Designing a minibinder for a Nocardia Mce-associated membrane protein

A tryptophan, in a loop just past a helix, is the landmark of this site on the Mce-associated membrane protein of Nocardia. The binder is a 66-residue helical miniprotein. All structures here, and all gains, losses and ties, are computed rather than measured.

Target sequence, possibly a single domain: MTRHTIRRPDARAVGRITVTAAALTTLLTTSCGDPEPGPEPGGCTAAAFPAPFTDVDPCSAEAVLTAATAAVFSYRPAEQTDQRAAFRTARLLMDPGFATRTEPAAMVWAPITGALWQQWTTSGTTVTATARVTGDDHPADTATTSARVLTVTARPSDGGTPLHFTVYTHATRPNPAAGWQLSGLEVPS

Starting binder: MKKPLSSLKDNTRFAVHQFQEYIKKYGNGKTLEEDWKEFIEYLGGDPDDEDLKELYKEVEKYLKSQ

A model of the two together, with the target as the first chain:
Amino acid sequence: MTRHTIRRPDARAVGRITVTAAALTTLLTTSCGDPEPGPEPGGCTAAAFPAPFTDVDPCSAEAVLTAATAAVFSYRPAEQTDQRAAFRTARLLMDPGFATRTEPAAMVWAPITGALWQQWTTSGTTVTATARVTGDDHPADTATTSARVLTVTARPSDGGTPLHFTVYTHATRPNPAAGWQLSGLEVPS
Amino acid sequence: MKKPLSSLKDNTRFAVHQFQEYIKKYGNGKTLEEDWKEFIEYLGGDPDDEDLKELYKEVEKYLKSQ
Repeated sequence: MTRHTIRRPDARAVGRITVTAAALTTLLTTSCGDPEPGPEPGGCTAAAFPAPFTDVDPCSAEAVLTAATAAVFSYRPAEQTDQRAAFRTARLLMDPGFATRTEPAAMVWAPITGALWQQWTTSGTTVTATARVTGDDHPADTATTSARVLTVTARPSDGGTPLHFTVYTHATRPNPAAGWQLSGLEVPS
Repeated sequence: MKKPLSSLKDNTRFAVHQFQEYIKKYGNGKTLEEDWKEFIEYLGGDPDDEDLKELYKEVEKYLKSQ
């Protein structure tokens, strides 16, 4: 199947390079947060997330959405029983109701077989996802809601074929002073 | 009488799509529940997991309404 891209002749031996770590570094300016921080633009005063999300700006919906989505699609099969374990690593960034309701779907989001997961486990392969906000239209943010379309690329460390998703995401927060939480994620069919 | 796929919650809609792709490739005339258990096992999951059984009930409900 040829669409736009010329590929090497071998089946699946794509040789694509592992994507460099996702640019979740939008938090670089948070080091200026002293004991008496003023409100961020928009009035947000949320505390930092715990590890491993200490660099995620809780006052940036896009930072929360990209970090949570990348974590959901990043796998360490030697340490994780299945894709639900990866989903759970991102629970700190999620609305609790959304997290509980949605976790079982993580088993079925990607076409990853138990055999492939076991192969990755045995070989020590990991999958690193990056998520990027696209230029697609989205609703304007409100004080408590934000929606973004993301592109996700999940790359196996063994050089296997990357997985690509377009995902629709929503973040909410209870009030403008609170941090954002991932509250909706849809992989369109 | 048919319900469109878009009327389902996001999780159910995605599960239906993936399960139908599985059945198209690997289905062999077994019952829907047997195909689902094999689908979950094929993905490396535990088909006796209560949350996955609950997901199946929503998927089954949609598919049987077709």

Each trial edits the incumbent, the best design so far.

Trial 1. L55Y changes helix 3 of the starting binder, which has no reliable placement on the target. The edit is predicted to enhance affinity and is kept. Y55 rests against target P104 and A105, whose small nonpolar side chains probably suit a broad ring.

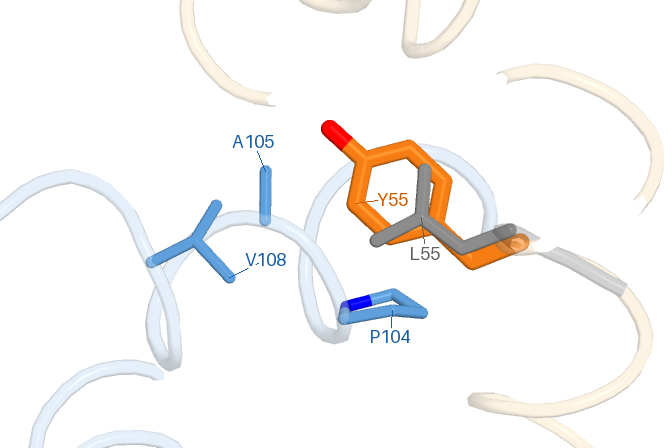
L55Y near target P104, A105 and V108, with the old side chain gray, the new orange and the target blue. In every panel, a dashed line is a polar contact in that particular model; the text follows the consensus of the predictions, so the two can differ.

Trial 2. Q18R replaces a helix 1 glutamine that grazes target V108, and D35E changes a noncontacting helix 2 residue. The predicted verdict is a greatly improved binder, and both edits stay. R18 hydrogen-bonds to the V108 backbone, while binder N11 gains contacts with target A105 and W109. Arginine's reach may help, but neither edit is tested alone.

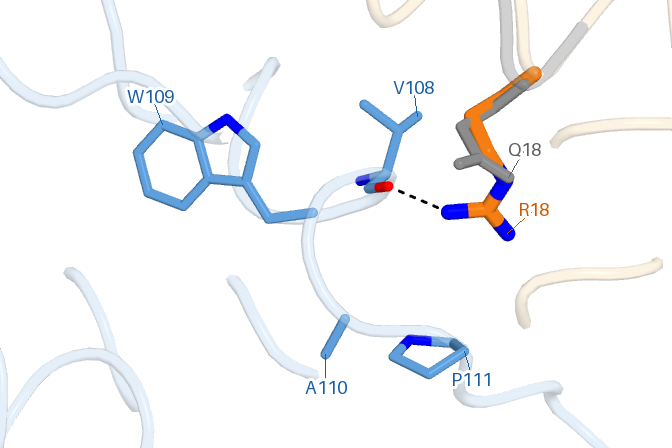
Q18R beside target V108 through P111.

Trial 3. S7D and D10F alter helix 1, where S7 makes no lasting contact and D10 lies against the like-charged target E186. The computed outcome is strongly negative for binding. The binder shifts, F10 meets target R101 and P104, and N11 loses A105 and W109. The new ring may favor a poorer placement.

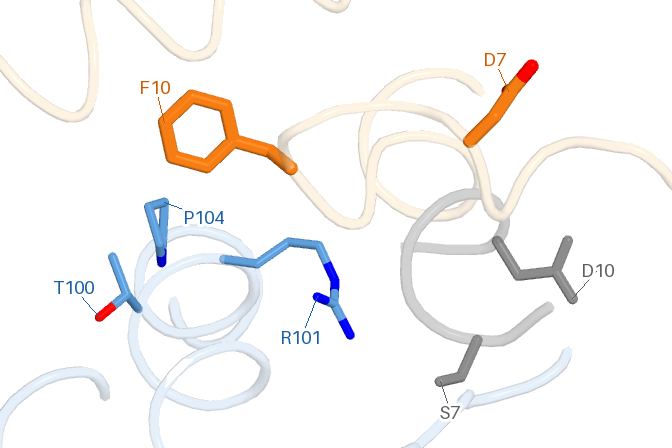
D10F and S7D near target T100, R101 and P104, with the old binder overlaid on the new pose.

Trial 4. F14M, R18E and D49P come together. F14 contacts target V108, W109 and V187 through S189, R18 bonds to the V108 backbone, and loop residue D49 pairs with target R84. Predicted binding strength shrinks sharply, and no dependable pose emerges. Losing a ring, a hydrogen-bond donor and a negative charge could each contribute.

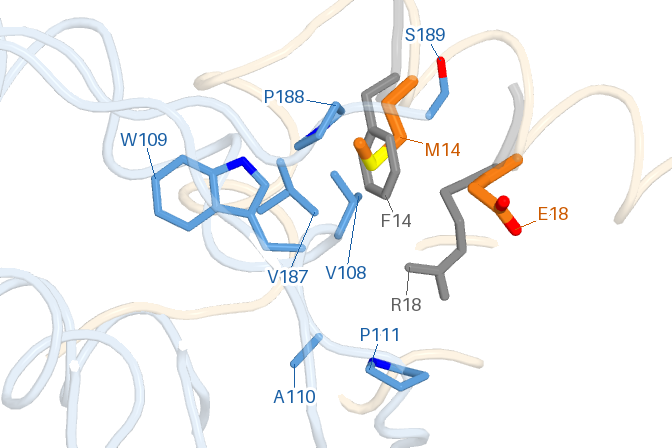
F14M and R18E overlaid on the earlier pose, near target V108, W109 and V187.

Trial 5. S6D changes a noncontacting loop residue. L43R replaces a helix 2 leucine that lies against target M107 and V108 and shares a backbone hydrogen bond with G114. The modelled interaction becomes much weaker. In a shifted pose, D6 brushes target P139, and R43 bonds to the V108 and A110 backbones but loses M107 and G114. This greasy patch probably suits leucine better.

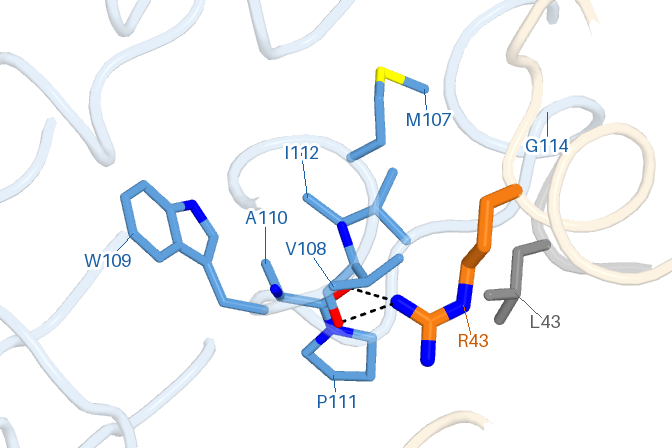
L43R among target M107, V108, A110 and G114.

Trial 6. N11V and R18V remove polar groups from helix 1. N11 touches target A105 and hydrogen-bonds to W109 and the L185 backbone, while R18 bonds to V108. The pair strongly disfavors predicted binding and leaves the placement uncertain. Valine's side chain cannot make these bonds, and it also suits helices poorly.

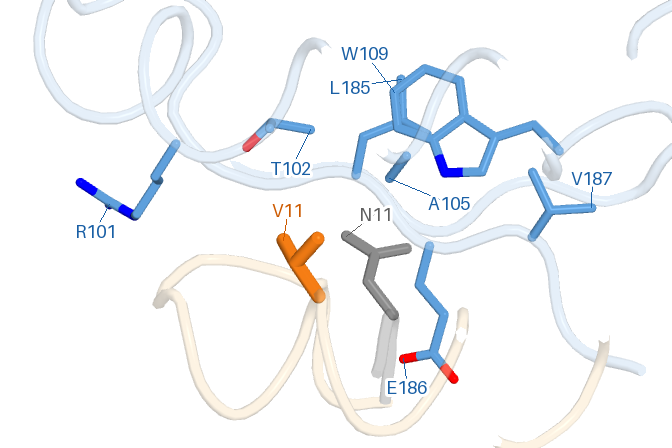
N11V near target A105, W109 and L185.

Trial 7. L8V, Y42F and D51E affect one helix each. L8 grazes target R101, Y42 contacts T113 and the G114 backbone, and D51 forms a salt bridge with R84. The set is predicted to be roughly affinity-neutral, so the incumbent stays. V8 loses contact, but F42 preserves tyrosine's interactions, suggesting the hydroxyl is dispensable. E51 retains the bridge, though near the like-charged target E103.

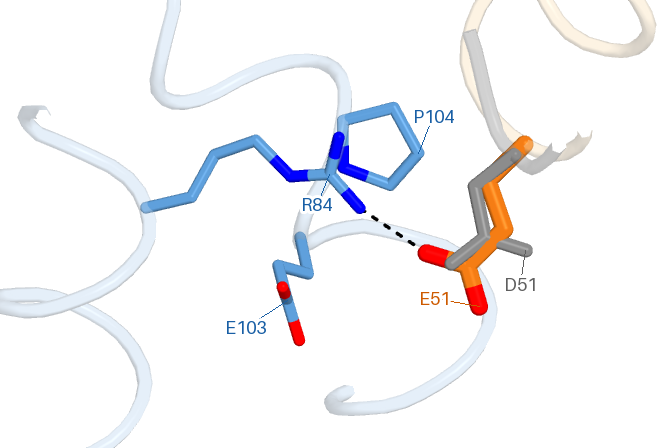
D51E near target R84, E103 and P104.

Trial 8. L8G removes the side chain grazing target R101, and F14Q replaces the ring spanning V108, W109 and V187 through S189. The model's verdict is an impaired binder. Q14 holds only V187, adding a bond to its backbone, and N11 loses W109. One polar bond probably cannot replace broad packing, and glycine may loosen the helix.

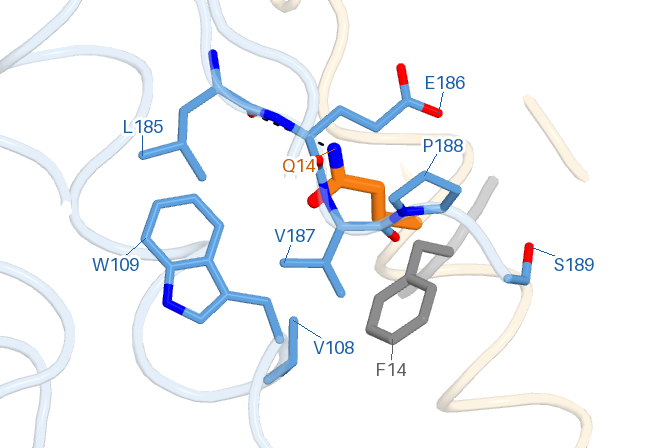
F14Q near target V108, W109 and V187.

Trial 9. D10S alone removes the negative charge lying against target E186. The computed result is strongly negative for binding. S10 only skims E186, N11 loses its bond to W109, and binder F39 leaves target V108. Relieving repulsion would normally help, and these changes only partly explain the loss.

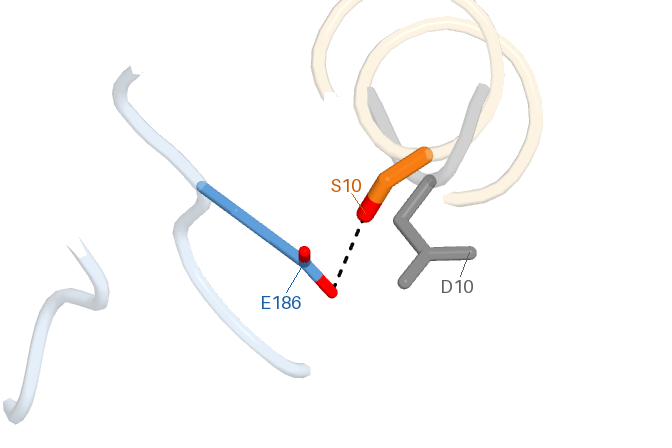
D10S beside target E186.

Trial 10. S7R changes a noncontacting residue, F14V shrinks the ring beside target V108 and W109, and Y55L removes the ring on P104 and A105. Expected binding strength shrinks. R7 brushes target Y168 and E186, V14 keeps only W109 and V187, and L55 scarcely reaches its partners. Reduced nonpolar coverage is the likely cost.

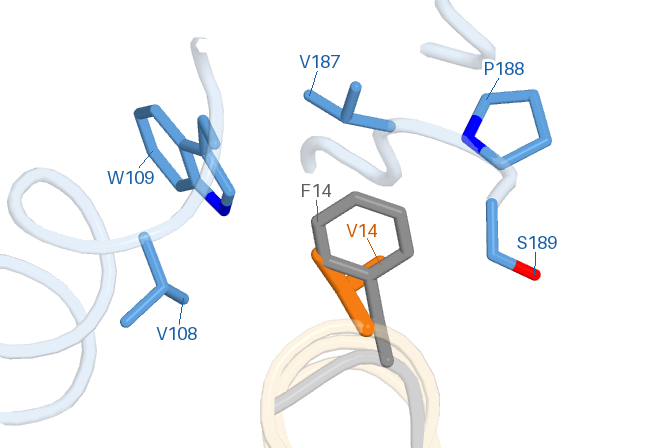
F14V near target V108, W109 and V187.

Trial 11. S7G alters the same noncontacting position, and L43F enlarges the leucine at target M107, V108 and G114. The predicted interaction is weaker. F43 keeps M107 and V108 but loses the G114 backbone bond, and binder F14 leaves V108. The ring may crowd this spot, though glycine could also destabilize helix 1.

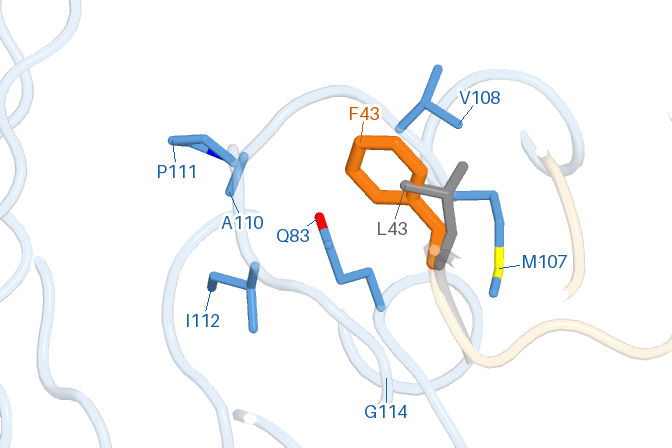
L43F near target M107, V108 and G114.

Trial 12. G45F, D51F and L52F add rings in a loop and helix 3. G45 skims target D82 and M107, D51 pairs with R84, and L52 lies against P104. The combination strongly disfavors modelled binding and yields no trustworthy pose. Crowding, a strained loop or the lost salt bridge could be responsible.

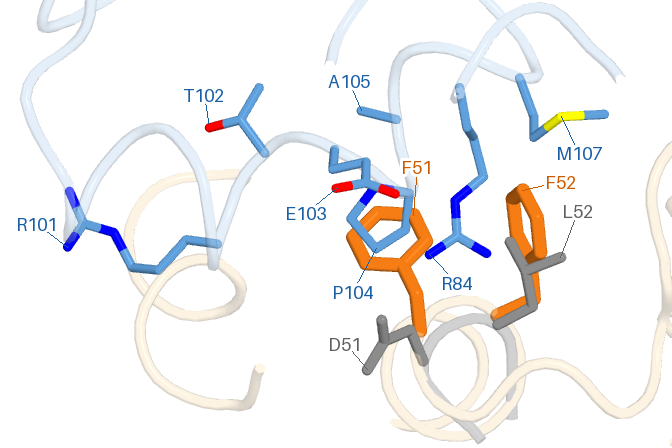
D51F and L52F overlaid on the earlier pose, near target R84, P104 and M107.

Trial 13. E21H changes a noncontacting helix 1 residue, D51E lengthens the partner of target R84, and Y55L removes the ring on P104 and A105. The set is predicted to reduce affinity greatly, with no settled placement. Since D51E was tolerated in trial 7, suspicion falls mainly on Y55L, which reverses the first gain.

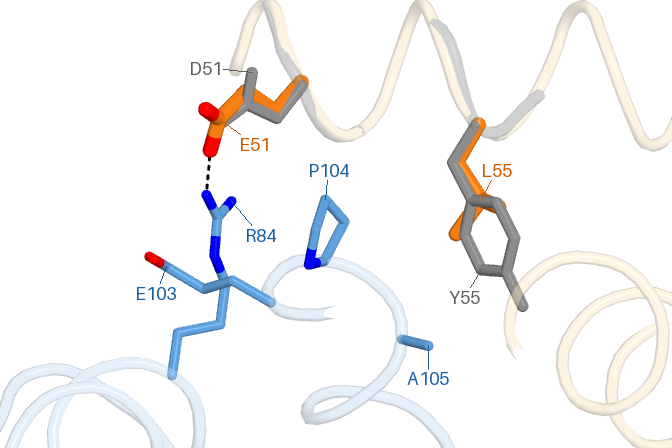
D51E and Y55L near target R84, P104 and A105.

Trial 14. D10S again replaces the aspartate against target E186, now with Q20E and L63I at noncontacting positions in helices 1 and 3. The predicted verdict is an improved binder, and all three edits are kept. S10 hydrogen-bonds to E186, L8 settles against target R101, and R18 adds a bond to the A110 backbone. Because D10S alone fared badly, its companions apparently matter, though neither touches the target to show why.

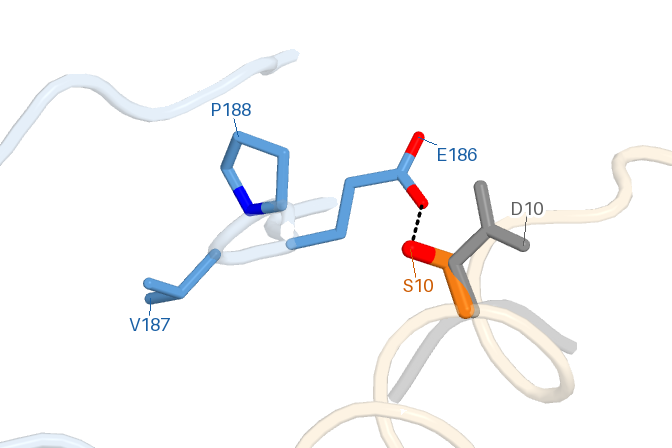
D10S near target E186, V187 and P188.

Trial 15. K9E reverses a helix 1 charge that has no lasting target contact. The computed outcome is essentially flat for binding, and the incumbent stands. E9 also stays clear of the target, which probably explains the tolerance, although L8 slips off target R101.

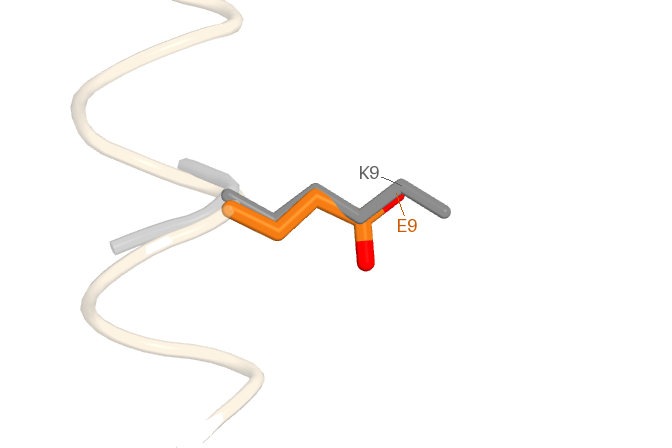
K9E, with no target residue close enough to draw.

The best design comes from trial 14 and carries D10S, Q18R, Q20E, D35E, Y55 in place of L55, and L63I. It is predicted to bind far better than the start, with a confidently modelled interface.

Final binder: MKKPLSSLKSNTRFAVHRFEEYIKKYGNGKTLEEEWKEFIEYLGGDPDDEDLKEYYKEVEKYIKSQ

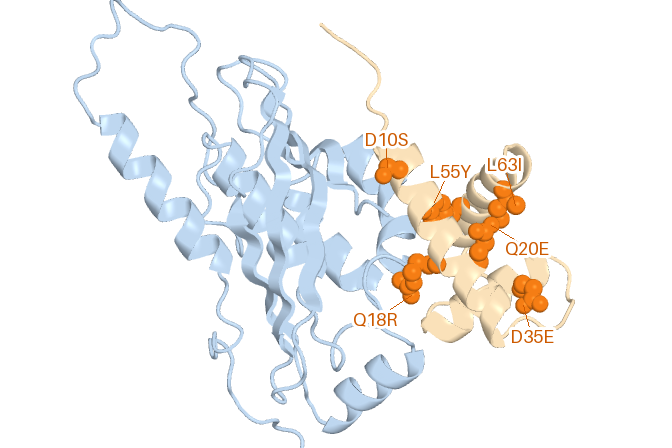
The final complex, with the target pale blue, the binder pale orange and side chains changed from the start as orange spheres.

The predictions favor nonpolar coverage of the target's helix and tryptophan loop: aromatic F14 across V108, W109 and V187 through S189, Y55 on P104 and A105, and leucines at binder positions 43 and 52 against M107. Binder F39 adds contact with V108, and position 42 appears to accept tyrosine or phenylalanine against T113.

They also favor polar partners around that core: N11 for target W109 and the L185 backbone, R18 for the V108 and A110 backbones, and acids at binder positions 49 and 51 for R84. S10 suits target E186 only in the company of other edits.

Avoid shrinking the binder's rings at 14 and 55, placing arginine or phenylalanine at 43, stripping the donors at 11 and 18, or crowding the region around 45, 51 and 52. Most of these cautions come from combined edits, so individual blame remains an inference.